Reading a nanobody's mutations against the gdt4 kinase

The surface in question is formed by a short strand, loops and a helix near the start of the target chain, together with part of a later helix. The target is the probable serine/threonine kinase gdt4 of Paramuricea clavata, possibly just one domain of it. All structures and effects here come from a prediction model, not from measurement, and real binding may differ.

Target sequence: MECYGIDGRSITLAEAAETSMFTSERQWVDVLLACAKAISQIHTKGYINCDLKGDNIVINKVNKGFYPIVIDFGKMQKACEAKIKKLSTVEQEKYNKYHKHIAPEVVQGTHPPTKASDIYAFGLVISLICFYHKIENLRLIAVTCINGTPERRHTIDQIIDQLQSL

Starting nanobody: EVQLVESGGGVVQPGGSLRLSCVASRIISSLTTMAWYRQTPGNQRDWLATIIRSGRLFYADSVKGRFTVSRDNAKNTVYLQMNSLRPEDTALYYCRDVRNDYWGQGTLVTVSS

Modelled complex:
């Protein structure tokens, strides 16, 4: 397994997006498709990740462009057991500033973490890539993930279909 | 707005060394991602090395072990130390502020005997 960091082992998606190691739309679509399939597996089993961000996704470059993906599942929980957490105004401001991957309805305390809040976080991962690499097709997919209304967000399977159509 | 100016290019024999500098018009913090590229005539710019916001270093396979990127925040400067230079390293070398997509004008390195 080839690694591009100074420690010679692995690179996070957030780090890879900041470099020019991966610049093509195809490479990023392949990475995101692998991530989306991993999320689909946990959603199908009734689980949610709850801490999906570019720093928690580890990618590896292999020949021919496909990149195995490891997603950190340290905060994974069953969706049916997730609870609303009430945050003070000060805490909400900190989340809005420093933890943008947490969905607005979770920060506001109107919803517990759900599959839709994982989709919001995944949308922010896609947006990070678009910020550094200006990939319009991915930006359009990110928009479908970050709707302020959780019920209007695409499901992970819809996102997989969108990525596969590129 | 940041202006980037590369310097330190020149003519060197194969096996030699050069140190390139990239000076920014305002303080480069450890939170700024900076990269080095090179370009030969008729070709696209090739990525060489990046120092990301955390200070972690990344290198293209073609230069790994020969080139080292570093940063001196007190001098608003990013460096590229180039060792064991080869004729194929002859190129125009650019630095880039990756987050803001600012480029310098480049400094020429020629490796010839």
């Amino acid at each position: 397994m080839e690694c591009y960091g100074i420690d010679g082992r692995s690179i996070t998606l957030a780090e890879a997006a900041e470099t020019s190691m991966f610049t093509s739309e195809r490479q990023w679509v392949d990475v995101l498709l692998a991530c989306a399939k991993a999320i689909s597996q946990i959603h199908t089993k009734g689980y949610i990740n709850c801490d999906l961000k570019g720093d928690n996704i580890v990618i590896n470059k292999v020949n021919k462009g496909f990149y195995p993906i490891v997603i950190d599942f340290g905060k994974m929980q069953k969706a049916c057991e997730a609870k609303i957490k009430k945050l003070s105004t000060v805490e909400q401001e900190k989340y809005n500033k420093y933890h943008k991957h947490i969905a607005p309805e979770v920060v506001q305390g109107t919803h517990p973490p759900t599959k839709a809040s994982d989709i919001y976080a995944f949308g922010l991962v896609i947006s990070l890539i678009c910020f550094y690499h200006k990939i319009e097709n991915l930006r359009l997919i990110a928009v479908t993930c970050i709707n302020g209304t959780p019920e209007r967000r695409h499901t992970i399977d819809q996102i997989i279909d969108q990525l596969q159509s590129l | 707005e940041v202006q980037l100016v590369e310097s330190g290019g020149g003519v060197v024999q194969p096996g030699g060394s050069l140190r390139l500098s990239c000076v920014a018009s305002r303080i480069i913090s450890s939170l700024t991602t900076m990269a080095w590229y090179r370009q030969t005539p008729g070709n696209q710019r090739d990525w060489l090395a990046t120092i990301i916001r955390s200070g972690r270093l990344f290198y293209a396979d073609s230069v790994k072990g020969r080139f080292t990127v570093s940063r001196d925040n007190a001098k608003n400067t990013v460096y590229l130390q180039m060792n064991s230079l080869r004729p194929e390293d002859t190129a125009l070398y650019y630095c880039r502020d990756v987050r803001n997509d600012y480029w310098g004008q480049g400094t020429l390195v020629t490796v010839s005997s």

Residues are numbered sequentially along each chain, not by an antibody scheme. Mutations are always in the binder, and each trial is made on the parent, the best design so far.

1. Q: The starting design has no reliable placement on the target, so its contacts are unknown. Are R to P at positions 53 and 56 (CDR2) and R to G at position 99 (CDR3) together predicted to favour binding?
A: No, they are unfavourable, and the parent stays. The variant also lacks a reliable placement, so contacts cannot explain the result.

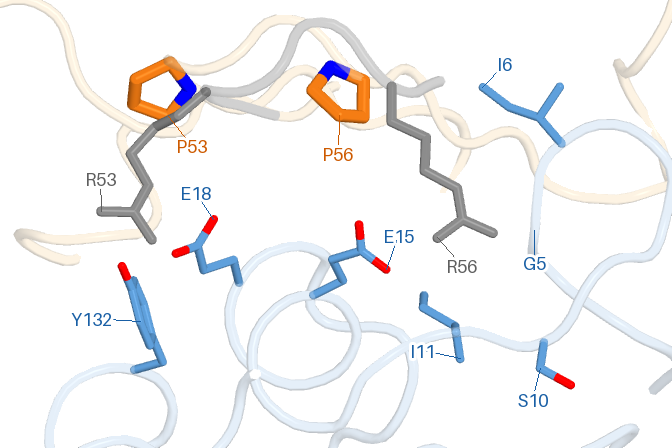
R to P at positions 53 and 56 near target I6, S10, E15 and E18, with old side chains gray, new ones orange and target residues blue. These views use one predicted model apiece and draw its polar contacts as dashes; only those that persist from model to model count as bonds in the text.

2. Q: Would R to E at position 56 alone, reversing a CDR2 charge whose partners are unknown, strengthen the modelled grip?
A: No, the predicted grip weakens, and the mutation is dropped. Neither design docks convincingly, though the result hints that a negative charge is unwelcome here.

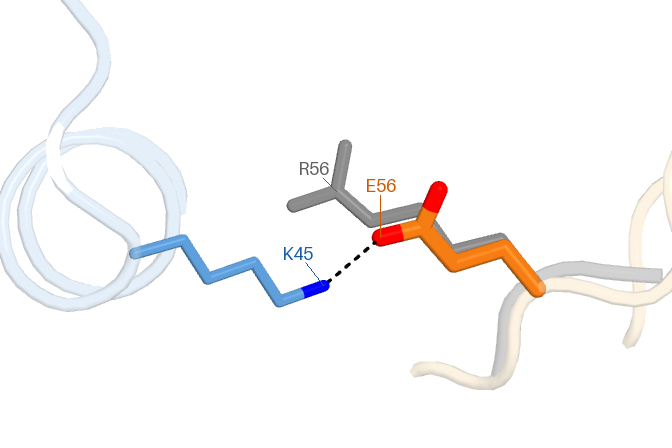
R to E at position 56 with target K45, the old binder laid onto the new pose.

3. Q: I52 in CDR2 has no known contacts either. With I to L at position 52, is predicted binding weaker or stronger than the parent's?
A: Stronger, most likely, and this becomes the parent. The binder now settles into a defined position, with L52 against target E15 and E18. Leucine branches farther from the backbone than isoleucine, which may fit better along the carbon stems of these helix glutamates.

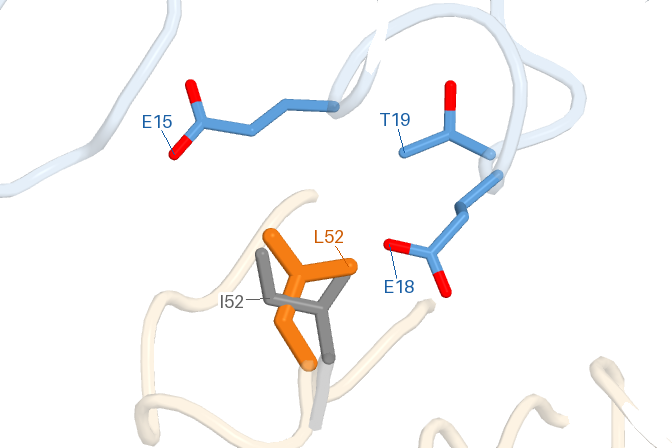
I to L at position 52 beside target E15, E18 and T19.

4. Q: Binder T33 (CDR1) hydrogen-bonds to and rests on target E18, Y59 (CDR2) lies against target I6, and V98 (CDR3) against target Y132. Are T to V at position 33, Y to W at position 59 and V to S at position 98 a favourable set in the model?
A: No, unfavourable, so the parent stands. The placement becomes uncertain. The set removes a hydroxyl, enlarges a ring and makes a nonpolar contact polar, and none of these can be blamed separately.

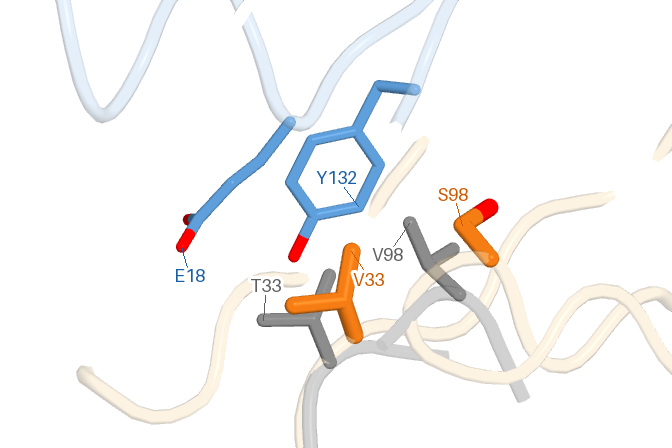
T to V at position 33 and V to S at position 98, with target E18 and Y132.

5. Q: In this parent, binder R56 forms salt bridges with target D7 and E15 and hydrogen-bonds to the backbone of target R9 and S10. It also lies against E15 and R9, despite sharing the latter's charge. Would R to H at position 56 tighten the predicted grip?
A: No, it weakens it greatly and is discarded. No dependable pose remains. Histidine is shorter and mostly uncharged, so it probably cannot bridge the two acids.

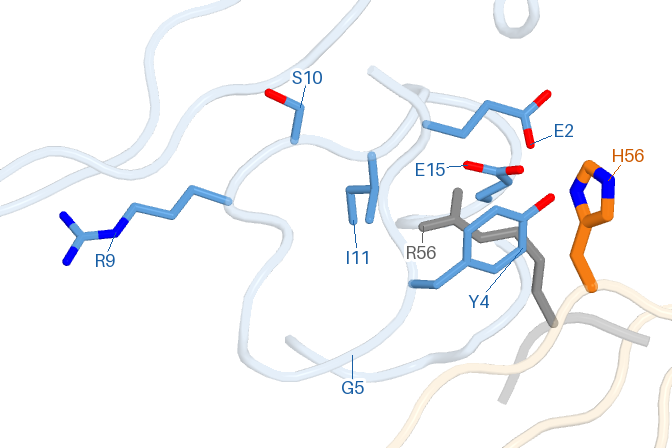
R to H at position 56 among target R9, S10, I11 and E15.

6. Q: R to S at position 56 puts a small polar residue in place of that same arginine and its links to target D7, R9, S10 and E15. Is computed binding weaker or stronger?
A: Far weaker, most likely, and the parent is kept. The model cannot place this variant securely. Serine can hydrogen-bond, but it presumably lacks the reach and charge needed.

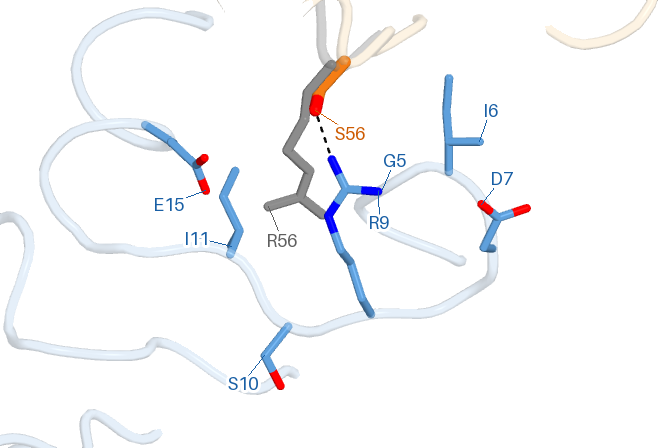
R to S at position 56 near target D7, R9, S10 and E15.

7. Q: Next to the salt-bridging R56, binder L57 rests on target I6. Is R to L at position 56, with L to I at position 57, expected to favour binding?
A: No, the pair is very unfavourable and is not kept. The docking is again unreliable. Leucine offers no charge or side-chain hydrogen bonds, making it the likelier cause, though this trial does not separate the two.

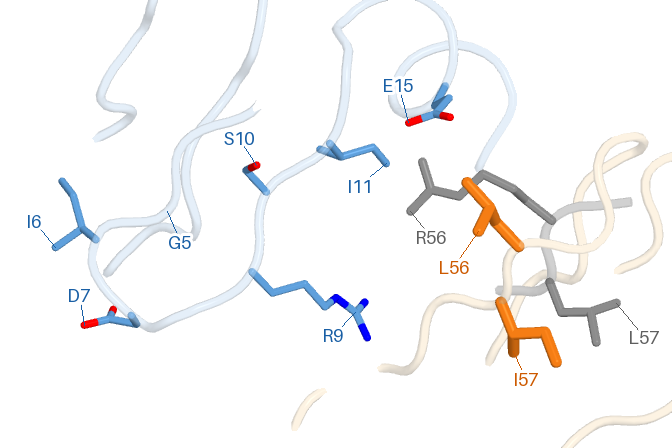
R to L at position 56 and L to I at position 57, near target I6, D7 and E15.

8. Q: Binder L57 touches target I6, while F58, also in CDR2, spreads over target Y4, G5, I11, T19 and M21. Would L to I at position 57 and F to I at position 58 strengthen the modelled hold?
A: Yes, and the variant becomes the parent. I57 has no consistent contact, I58 keeps only target I11 and T19, and binder V98 now reaches target E18. A smaller residue at 58 may let the binder seat better, though the mutations are tested only together.

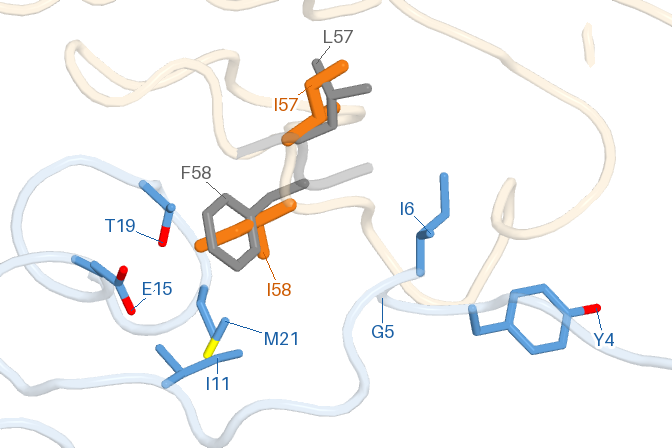
L to I at position 57 and F to I at position 58, with target Y4, I6, I11, T19 and M21.

9. Q: Binder T50 (CDR2) sits against target T19, and R96 (CDR3) grazes target S20. With T to D at position 50 and R to K at position 96, is predicted binding weaker or stronger?
A: Much weaker, most likely, so the parent stays. The binder loses its defined position. Aspartate may put an unpaired charge in the interface near target E18, but the lysine could also contribute.

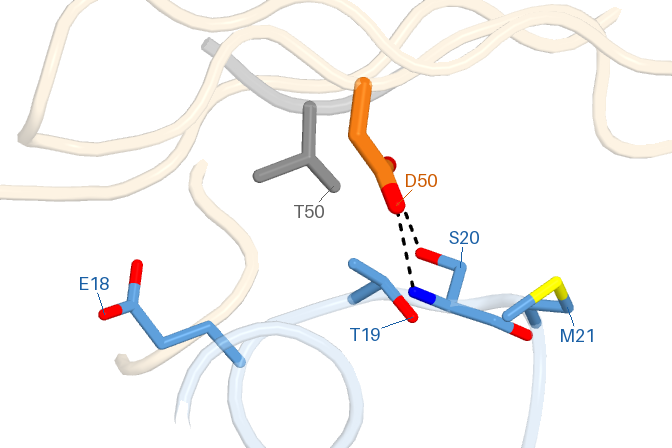
T to D at position 50 near target E18, T19, S20 and M21.

10. Q: Binder L52 lies along target E15 and E18. Is L to Y at position 52 a favourable change for predicted binding?
A: No, it is strongly unfavourable, and leucine is retained. The variant has no trustworthy pose, plausibly because the rigid ring is too large to fit against the helix.

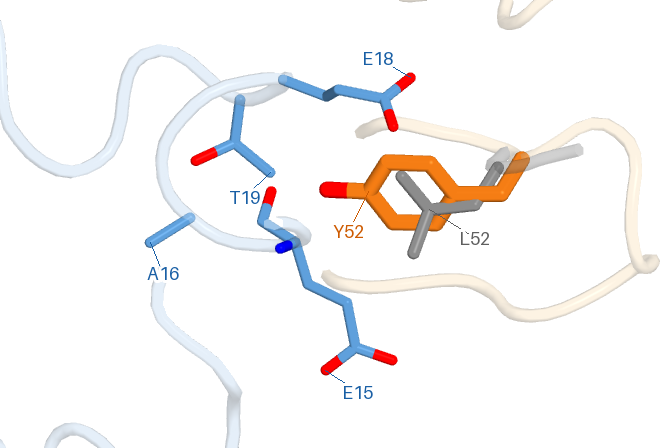
L to Y at position 52 beside target E15, A16, E18 and T19, the variant laid onto the earlier design's pose.

11. Q: In the present parent, T33 hydrogen-bonds to target E18, while S29 (CDR1) and Y59 make no lasting contact. Would S to F at position 29, T to A at position 33 and Y to G at position 59 strengthen the computed grip?
A: Yes, and all three pass into the new parent. F29 makes no steady contact, A33 only brushes target E18, and G59 lightly meets target C3, Y4 and I6. Binder I57 now rests on target I6, and I58 reaches target E15. Less bulk may let CDR2 approach more closely, but no single mutation can be credited.

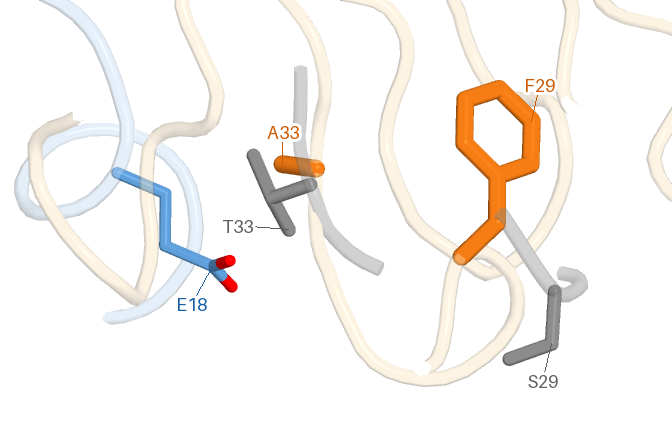
T to A at position 33 and S to F at position 29, with target E18.

12. Q: Binder I57 lies against target I6, and their backbones share a hydrogen bond. Does I to L at position 57 give weaker or stronger predicted binding?
A: Probably neither; the two are roughly equal, and I57 stays. Leucine keeps both interactions, so branching seems to matter little here. This hints that position 58 drove the gain in trial 8, although the parent has since changed.

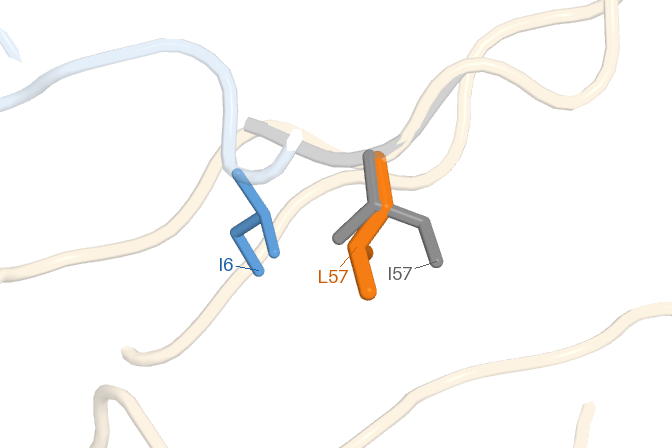
I to L at position 57 beside target I6.

13. Q: Binder R56 still bridges target D7 and E15 and bonds to the R9 and S10 backbone, while I57 pairs with target I6. Is R to D at position 56, with I to F at position 57, favourable in the model?
A: No, highly unfavourable, and both are dropped. D56 forms a salt bridge with target R9, and F57 shifts to target Y4 and G5. Binder T50 and G59 gain hydrogen bonds to the backbone of target E18 and Y4 respectively, and I58 meets target C3. These new contacts apparently cannot replace the arginine's network and the pairing with I6.

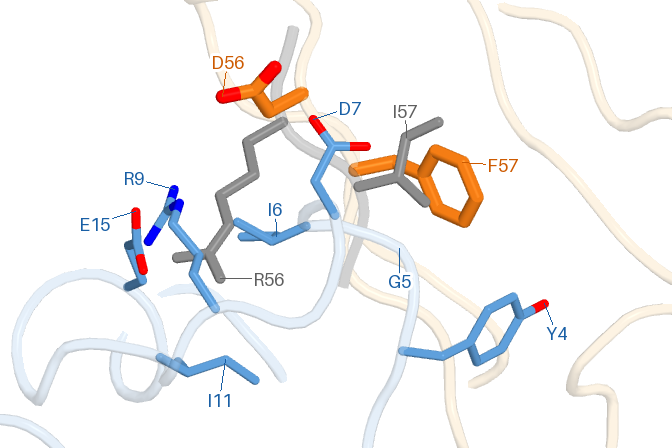
R to D at position 56 and I to F at position 57, among target Y4, G5, I6, D7, R9 and E15.

14. Q: Binder I57 holds target I6, I58 covers target I11, E15 and T19, and V98 touches target E18 and Y132. Would I to Y at position 57, I to S at position 58 and V to R at position 98 firm up the predicted grip?
A: No, it weakens sharply, and the parent stands. No credible pose is found. Replacing three compact nonpolar side chains probably spoils the fit, though each one's share is unknown.

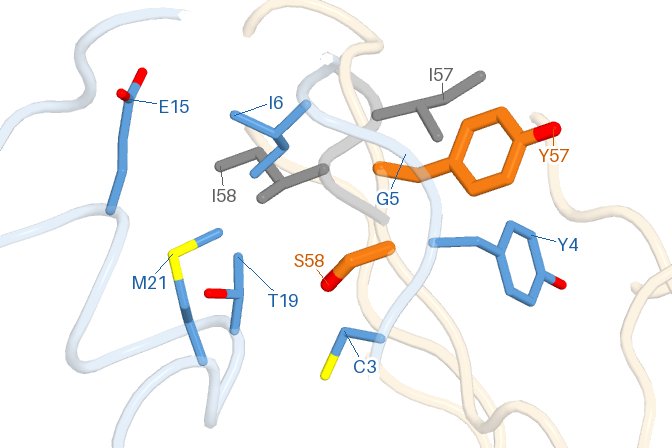
I to Y at position 57 and I to S at position 58, near target Y4, I6, E15 and T19.

15. Q: Binder L31 in CDR1 has no stable contact with the target. With L to D at position 31, is expected binding weaker or stronger?
A: Probably about equal, so the parent is kept. D31 also stays clear of the target, which likely explains why the charge is tolerated. Binder K64 gains a contact with target Y4, without evident benefit.

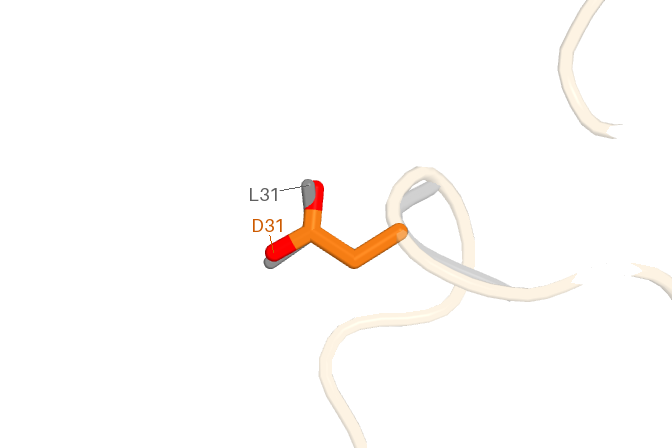
L to D at position 31, with no target residue close enough to be drawn.

The best design comes from trial 11 and carries F29, A33, L52, I57, I58 and G59. It is predicted to bind far better than the start, with moderate confidence in its interface.

Final nanobody: EVQLVESGGGVVQPGGSLRLSCVASRIIFSLTAMAWYRQTPGNQRDWLATILRSGRIIGADSVKGRFTVSRDNAKNTVYLQMNSLRPEDTALYYCRDVRNDYWGQGTLVTVSS

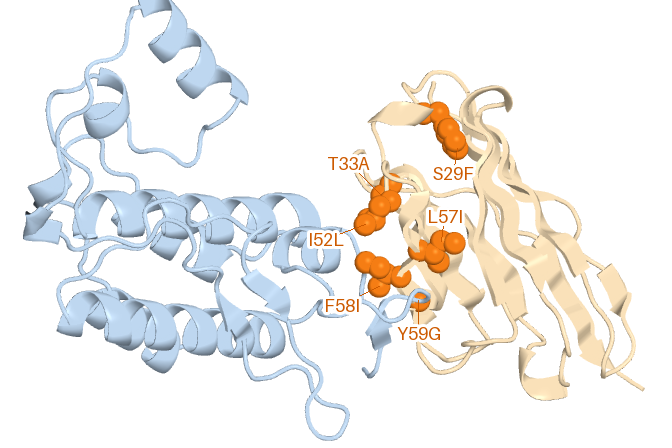
The final complex, with the target pale blue, the binder pale orange and side chains that differ from the start as orange spheres.

What does this target want? The predictions favour an interface led by CDR2. Arginine at 56 links target D7, E15 and the loop backbone between them, and every variant replacing it fares worse. Around it they favour medium-sized aliphatic residues: leucine at 52 against target E15 and E18, isoleucine or leucine at 57 on target I6, and isoleucine at 58 over target I11, E15 and T19. Small residues at 33 and 59 suit the model too, on evidence from a combined change.

Binder T50 on target T19 and V98 on target E18 and Y132 extend the interface. The framework adds Y37, hydrogen-bonded to target S20, and W47, covering target M1, C3 and T19 to M21. Binder D61 forms a salt bridge with target K61 and a backbone hydrogen bond with target E2, despite their like charges. These framework positions are untested.

The predictions argue against losing R56 or putting tyrosine at 52. Less certainly, since they appear only in combinations, they disfavour aromatic rings at 57, aspartate at 50 and polar replacements at 58 or 98.